# Nanobody mutations against an archaeal ABC transporter ATP-binding protein

A methionine on a helix of the target lies at the centre of this site, with aromatic side chains beside it and charged ones around the edge. The target is the ATP-binding protein of an archaeal branched-chain amino acid ABC transporter, possibly a single domain of it, and the binder is a 124-residue nanobody. All structures and binding changes here are computed predictions, not measurements.

Target sequence: MTDRDQADATSDHPPEAEGADGVVVENVDVAYGDLQVLWDVSLEIAAEDRIVALVGPNGAGKTTLLKTISGLLRPTDGRIELFGTDSADLSPAEIVRRGFVHVPEARNLFTEMSVQENLQMGAYTTREQYQETLADVYNVFPVLEERADQAAGTLSGGEQQMLAIGRGLMARPRILALDELSVGLAPQLTERVFRKVDDISDEVTVLLTEQHVTEALELADRAFLLENGRVVAEGSGDYLLESEHIREAYLRG

Starting nanobody: QVKLEESGGGSVQTGGSLRLTCAASGRTDNIYFVGWFRQAPGKEREFVSGILWLDGMKGYADSVKGRFTISRDNAKNTVDLQMNSLKPEDTAIYYCAAIDPNSGGPVGFEMDYWGQGTQVTVSS

This is the structural model for those sequences.
Amino acid sequence: MTDRDQADATSDHPPEAEGADGVVVENVDVAYGDLQVLWDVSLEIAAEDRIVALVGPNGAGKTTLLKTISGLLRPTDGRIELFGTDSADLSPAEIVRRGFVHVPEARNLFTEMSVQENLQMGAYTTREQYQETLADVYNVFPVLEERADQAAGTLSGGEQQMLAIGRGLMARPRILALDELSVGLAPQLTERVFRKVDDISDEVTVLLTEQHVTEALELADRAFLLENGRVVAEGSGDYLLESEHIREAYLRG
Amino acid sequence: QVKLEESGGGSVQTGGSLRLTCAASGRTDNIYFVGWFRQAPGKEREFVSGILWLDGMKGYADSVKGRFTISRDNAKNTVDLQMNSLKPEDTAIYYCAAIDPNSGGPVGFEMDYWGQGTQVTVSS
């Protein structure tokens, strides 16, 4: 018998719909067939958070959790609430419409289409505000406006990453989940992208997943450490940087 | 489920024209994007053209701009690709593909459904 049976049976709290402004993950298990990947995962992301980091090694379950919140996977047990609504009742498109947008590691840009056409693909839930949203995205990433008419595949890797983030912003998210942004980028470009993430976090809550634990924790207000499909530590980014577990496992001084 | 069926392929001489049709059936209410892709012998599949279903925004690969025109007919649930000024380099199997936001596409921007393909051959 798992811990989740006891937690579910003893819960007595007000309805989740009132005042809920973020993502609540409660005792979630996720499996691919017989292979369980997430084990009794609980965490919360509040809409007023600026940057929340989900850190841990490759294979820890970070992308699986993001896909589960996004509606691409269903929990085998537990529940996820998005902005006061149980995610079991929502399609992936409805989850984006409510404000949770996942920018995947793979980017999946339409490299033969223009920069602006790729951005327009992201606005599928916000079409009435398209021009205003596009202007806001160009203010965040002026290089995308400068190159708006050129094919996305001609952009540098760092510019393609900015385009993927910009496409996510076109959905006008409340929470923007950025899945391992630094993969495939030189350190100098990674730093530039992280500075843009910090700027974006003034207006949009960012959920950042990374295996580069130190850099992510330095940026984050709050963080969760995921190992082997379990949340094993949580706290402020600064607090976790000082924790013995993080220092022994992930840091060198 | 959504089914996509291509038609209109065939053989033409250089400079000729063909019109391909992608017919969508099944649960088509949520189709967001329809694209045409092609695969020439010995090459990888490549994007040719696409259209956003509701607002009609169209995209074209550089190699076909000015020669190909994509259009939709919502009453028939079809997307057509008018191919003019065809060249031997356009010889390929042409595939129709679609994104359905309720099947995962809007999160990953991957095609959710593919047709079987239709052969286009352009001879000298």

Numbering runs sequentially along each chain and follows no antibody scheme. The central methionine is target M121, and in the starting design it touches binder Y32 and F33 in CDR1, L52 in CDR2 and F109 in CDR3. Target F110 and Y124 offer further aromatic surface, and target R127 forms a salt bridge with binder D55. Each trial applies a mutation to the baseline, meaning the best design so far, and is compared with it.

Trial 1. I99V, in CDR3, is expected to reduce affinity. The isoleucine only grazes target F110 and M121, yet with valine, one carbon smaller, the nanobody cannot be placed reliably on the target. Such light contacts do not explain the loss, though the residue may help support the neighbouring binder side chains. I99 stays.

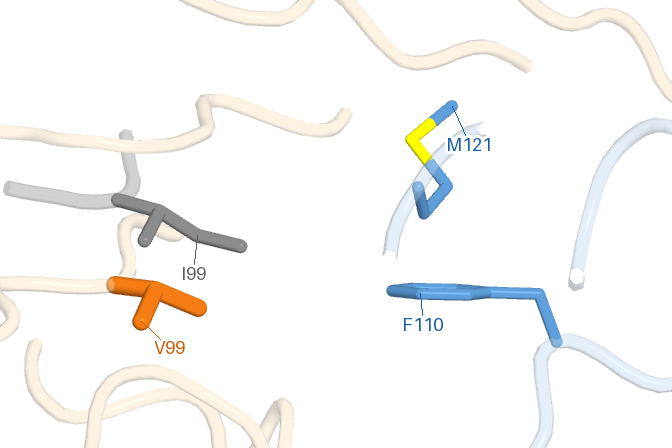
I99V beside target F110 and M121, with the old side chain in gray, the new one in orange and target residues in blue. These views use one predicted model apiece and draw its polar contacts as dashes; the description keeps to bonds found in a majority of the models.

Trial 2. With M57H in CDR2, the nanobody is expected to be a much weaker binder. The methionine lies against target E117 and Q120, whereas the histidine variant has no dependable binding pose. A flexible thioether chain probably follows this helix surface better than a rigid, more polar ring. The baseline is unchanged.

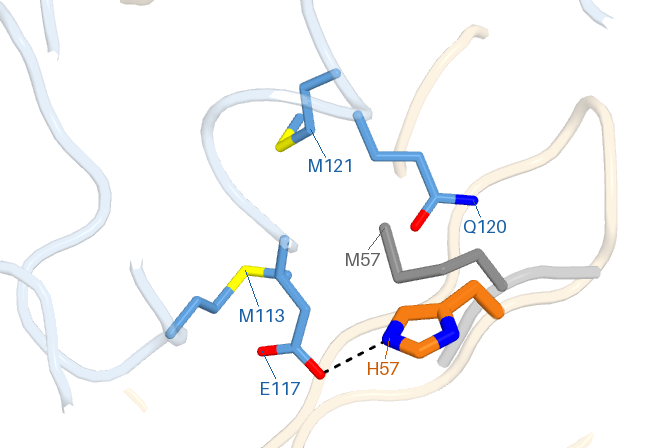
M57H with target M113, E117, Q120 and M121.

Trial 3. P101L, in CDR3, is expected to enhance affinity. The proline rests on target A93, while the leucine reaches target Y124 and makes a backbone-to-backbone hydrogen bond with A93. Replacing proline frees the backbone and restores its amide hydrogen, and leucine adds a nonpolar side chain suited to a tyrosine ring. Either effect could contribute. P101L joins the baseline.

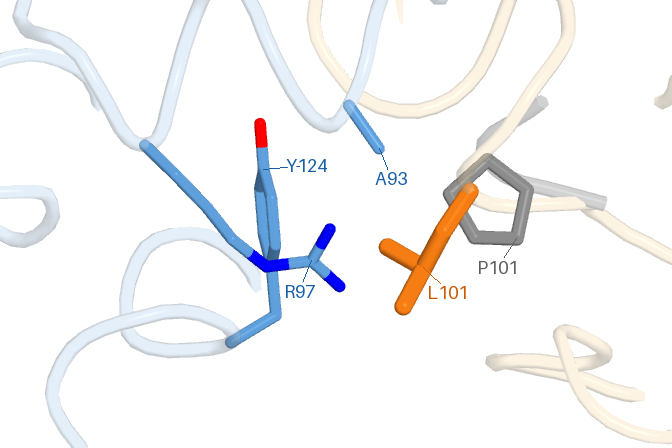
P101L with target A93, R97 and Y124.

Trial 4. The CDR3 mutation S103A is expected to leave affinity about the same. The serine brushes target L72 and P92, and the alanine keeps only a faint contact with L72. The hydroxyl appears to do little at this edge of the interface. The mutation is not carried forward.

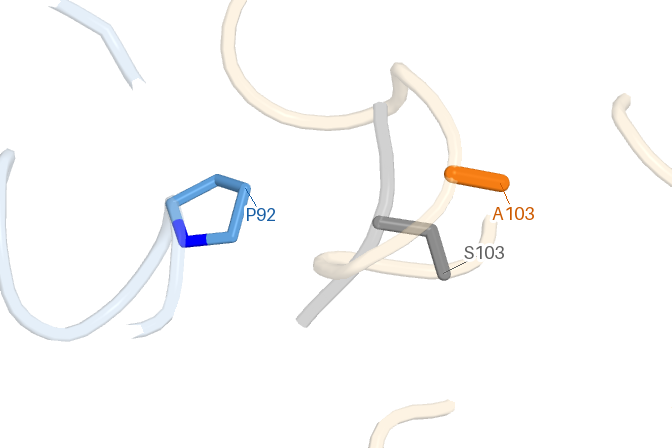
S103A near target P92.

Trial 5. Y32L, in CDR1, is expected to give a binder about as strong as the baseline. The tyrosine lies against target M121 and Y124 and hydrogen-bonds to the M121 backbone. Leucine retains only the contact with Y124. An aliphatic side chain seems to fit well enough in this background, though the contacts do not show what offsets the losses. Y32 stays.

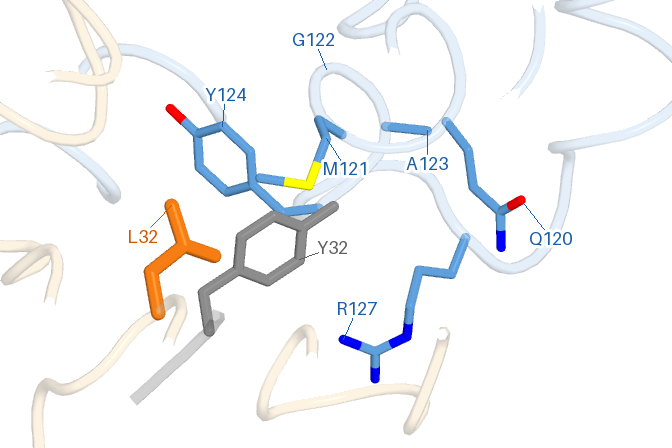
Y32L with target Q120, M121, G122, A123, Y124 and R127.

Trial 6. F33H, also in CDR1, is expected to reduce affinity sharply. The phenylalanine sits against target F110 and M121, and no reliable complex is predicted with histidine. Histidine keeps a flat ring but is smaller and carries nitrogens that need polar partners, which this hydrophobic patch probably cannot supply. The baseline keeps F33.

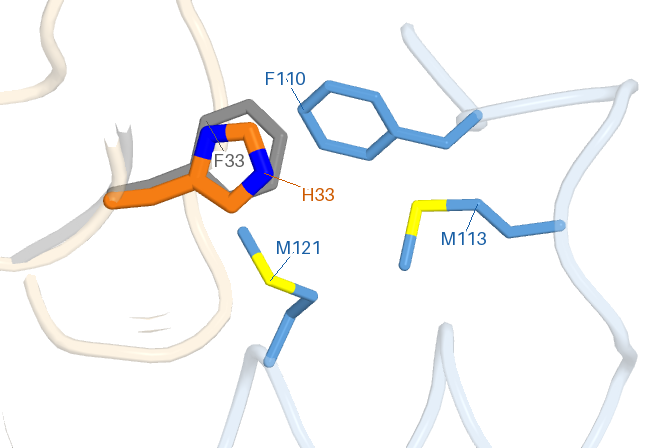
F33H, with the variant laid onto the earlier design's pose, beside target F110, M113 and M121.

Trial 7. With L52N in CDR2, the nanobody is expected to be a stronger binder. In the baseline the leucine presses on target Q120 and M121, while the asparagine only skims M121 and R127. The gain therefore has no clear explanation in direct contacts. A more polar residue may suit the border between the hydrophobic centre and the charged rim, or it may let the loop settle differently. L52N is carried forward alongside P101L.

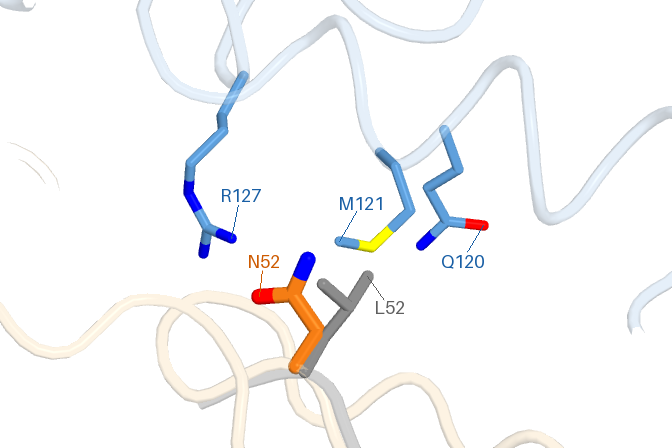
L52N with target Q120, M121 and R127.

Trial 8. L54R, in CDR2, is expected to make little difference to affinity. The leucine lies along target R127 and hydrogen-bonds to it through its own backbone. The arginine finds no lasting partner on the target, perhaps because like charges keep apart. Meanwhile binder F109 gains contact with target Y124, which may compensate. The baseline keeps L54.

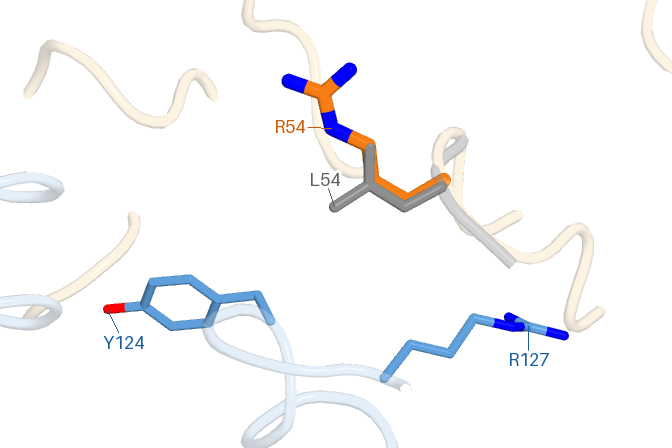
L54R near target Y124 and R127.

Trial 9. The CDR3 mutation F109S is expected to produce a far weaker binder. The phenylalanine nestles among target F110, M121, G122 and R167, and the serine variant cannot be positioned with confidence. A small polar side chain would leave much of that space empty, so the ring probably serves as an anchor. The mutation is dropped.

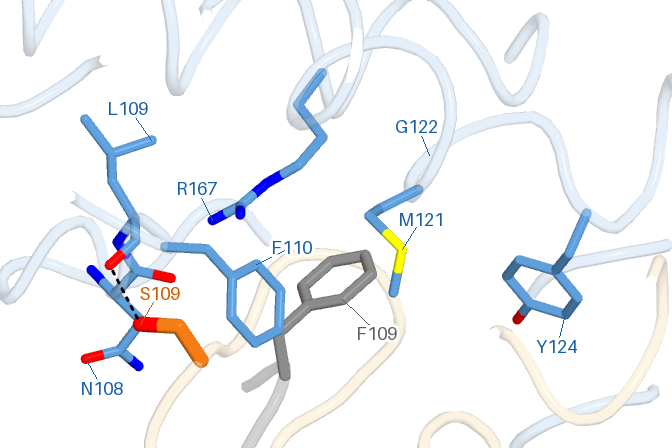
F109S with target N108, L109, F110, M121, G122, Y124 and R167.

Trial 10. Y32F, in CDR1, is expected to reduce affinity greatly. The ring still meets target M121 and Y124, but without the hydroxyl it loses the hydrogen bond to the M121 backbone. That loss cannot be the whole explanation, since leucine also lacks the bond and is tolerated in trial 5. Phenylalanine might cover the backbone group without satisfying it, where leucine leaves it accessible. The baseline has also gained L52N since then, so the cause is uncertain. Y32 stays.

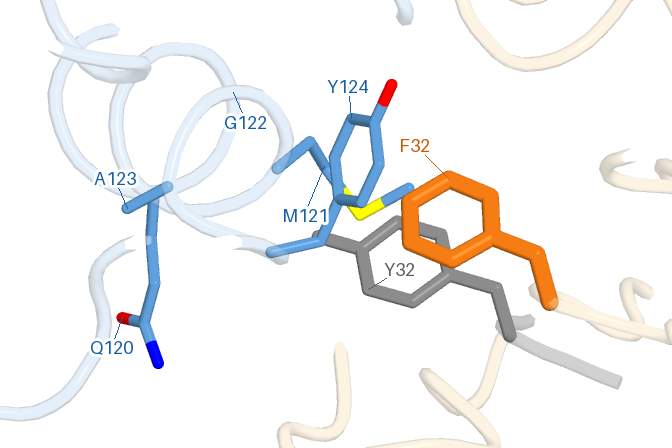
Y32F with target Q120, M121, G122, A123 and Y124.

Trial 11. With I99L in CDR3, the nanobody is expected to be a much weaker binder. The isoleucine makes only glancing contact with target F110 and M121, but the leucine variant yields no trustworthy pose. Valine keeps the branch near the backbone and loses volume, while leucine keeps the volume and moves the branch. Both fare worse, which suggests that the exact shape of isoleucine matters. I99 is retained.

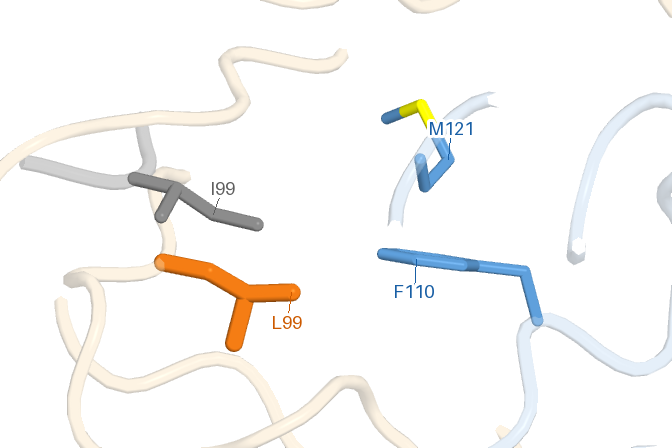
I99L beside target F110 and M121.

Trial 12. S103A, now on a baseline that includes L52N, is again expected to leave affinity essentially unchanged. Serine and alanine both sit just within reach of target L72 and P92. Binder N52 gains a closer contact with target M121, without evident benefit. The baseline keeps S103 in CDR3.

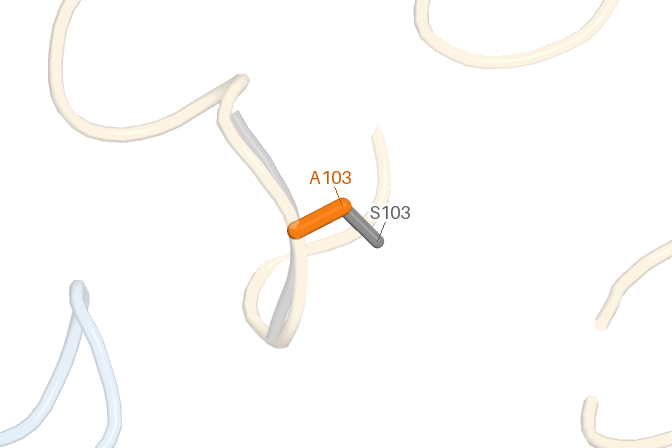
S103A, with no target residue close enough to be drawn.

Trial 13. G59Y, in CDR2, is expected to reduce affinity. The glycine scarcely meets target M113 and E117, while the tyrosine lies against both and also M121. However, binder M57 loses its contacts with target E117 and M121, and binder D55 loses its hydrogen bond to target Q120. The ring appears to win its place by displacing useful neighbours. G59 stays.

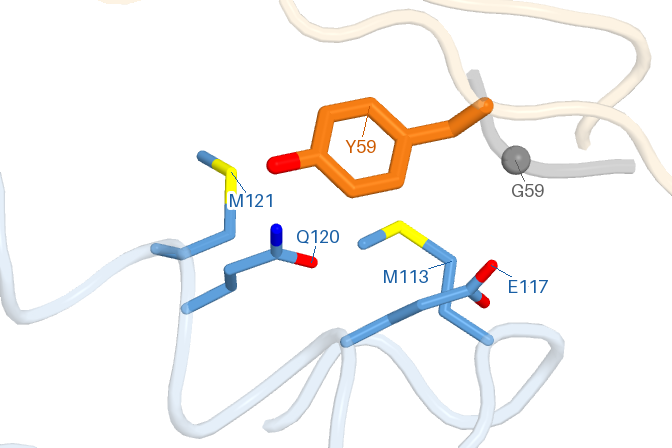
G59Y with target M113, E117, Q120 and M121.

Trial 14. The CDR3 mutation M111R is expected to give a far weaker binder. The methionine rests on target F110, and the arginine variant has no well-defined placement. Although arginine can stack on aromatic rings, bringing its charge into this largely nonpolar region probably costs more than stacking could return. The mutation is not kept.

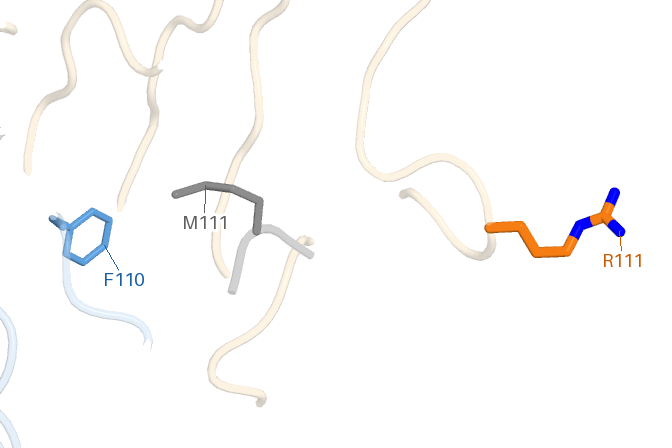
M111R, with the variant laid onto the earlier design's pose, beside target F110.

Trial 15. D55P, in CDR2, is expected to reduce affinity severely. The aspartate forms a salt bridge with target R127 and a hydrogen bond with Q120. Proline touches target A123 and R127 but can make neither polar interaction. Binder M57, A61 and P106 also lose contact with target E117, E112 and A93 respectively, while binder N102 gains a hydrogen bond to the A93 backbone. These scattered changes suggest that the whole nanobody shifts. D55 stays.

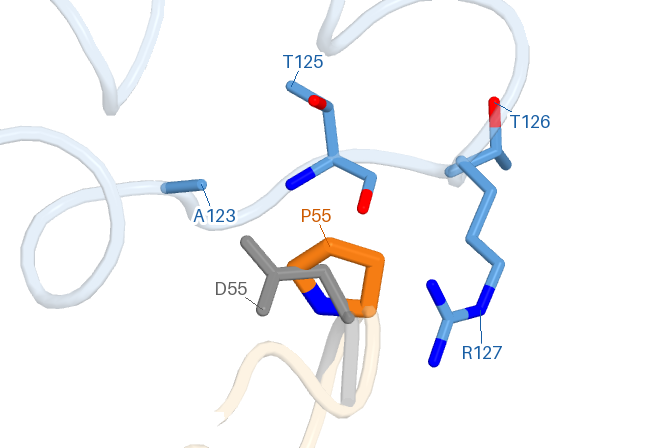
D55P, with the old binder laid onto the new pose, near target A123, T125, T126 and R127.

Trial 16. With G108Y in CDR3, the nanobody is expected to be a stronger binder. The glycine offers only a backbone hydrogen bond to target N108. Tyrosine preserves that bond and lays its ring against target K67, L72 and P104, while binder V107 also gains contact with P104. Unlike the tyrosine at position 59, this one seems to fill free space without dislodging its neighbours. G108Y joins the baseline.

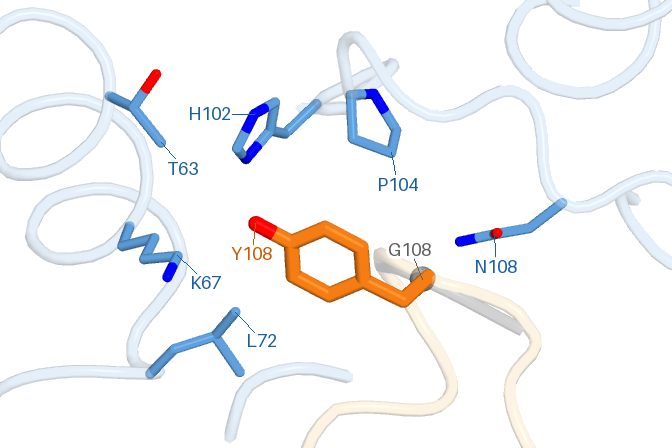
G108Y with target T63, K67, L72, H102, P104 and N108.

The best design overall is L52N+P101L+G108Y. It is expected to be a much stronger binder than the starting nanobody, and its interface is predicted with confidence.

Final nanobody: QVKLEESGGGSVQTGGSLRLTCAASGRTDNIYFVGWFRQAPGKEREFVSGINWLDGMKGYADSVKGRFTISRDNAKNTVDLQMNSLKPEDTAIYYCAAIDLNSGGPVYFEMDYWGQGTQVTVSS

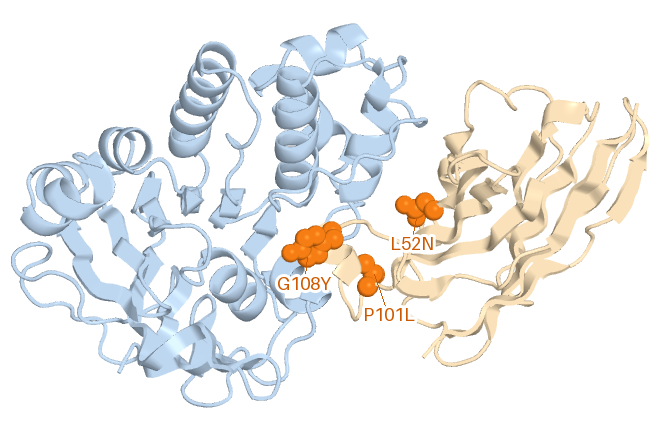
The final complex, with the target in pale blue, the binder in pale orange and the side chains changed by L52N+P101L+G108Y as orange spheres.

Against this target, the predictions favor a hydrophobic core over target F110 and M121. On the binder, that means phenylalanines at 33 and 109, methionine at 111 and isoleucine at 99. Binder Y32 extends the core to target Y124 and hydrogen-bonds to the M121 backbone. Leucine is tolerated there in one background, but phenylalanine is costly in another.

In CDR2, the predictions favor aspartate at 55 to engage target R127 and Q120, a flexible methionine at 57 along the helix, and glycine at 59 to leave it room. Asparagine is preferred to leucine at 52. In CDR3, the predicted gains come from larger side chains on the flanks of the core: leucine at 101 against target A93 and Y124, and tyrosine at 108 against target K67, L72 and P104. Binder positions 54 and 103 appear indifferent to the mutations tried.

The predictions argue against polar or charged replacements in the core, even conservative swaps at binder position 99, proline in place of the salt-bridging aspartate, and added bulk where it displaces existing contacts.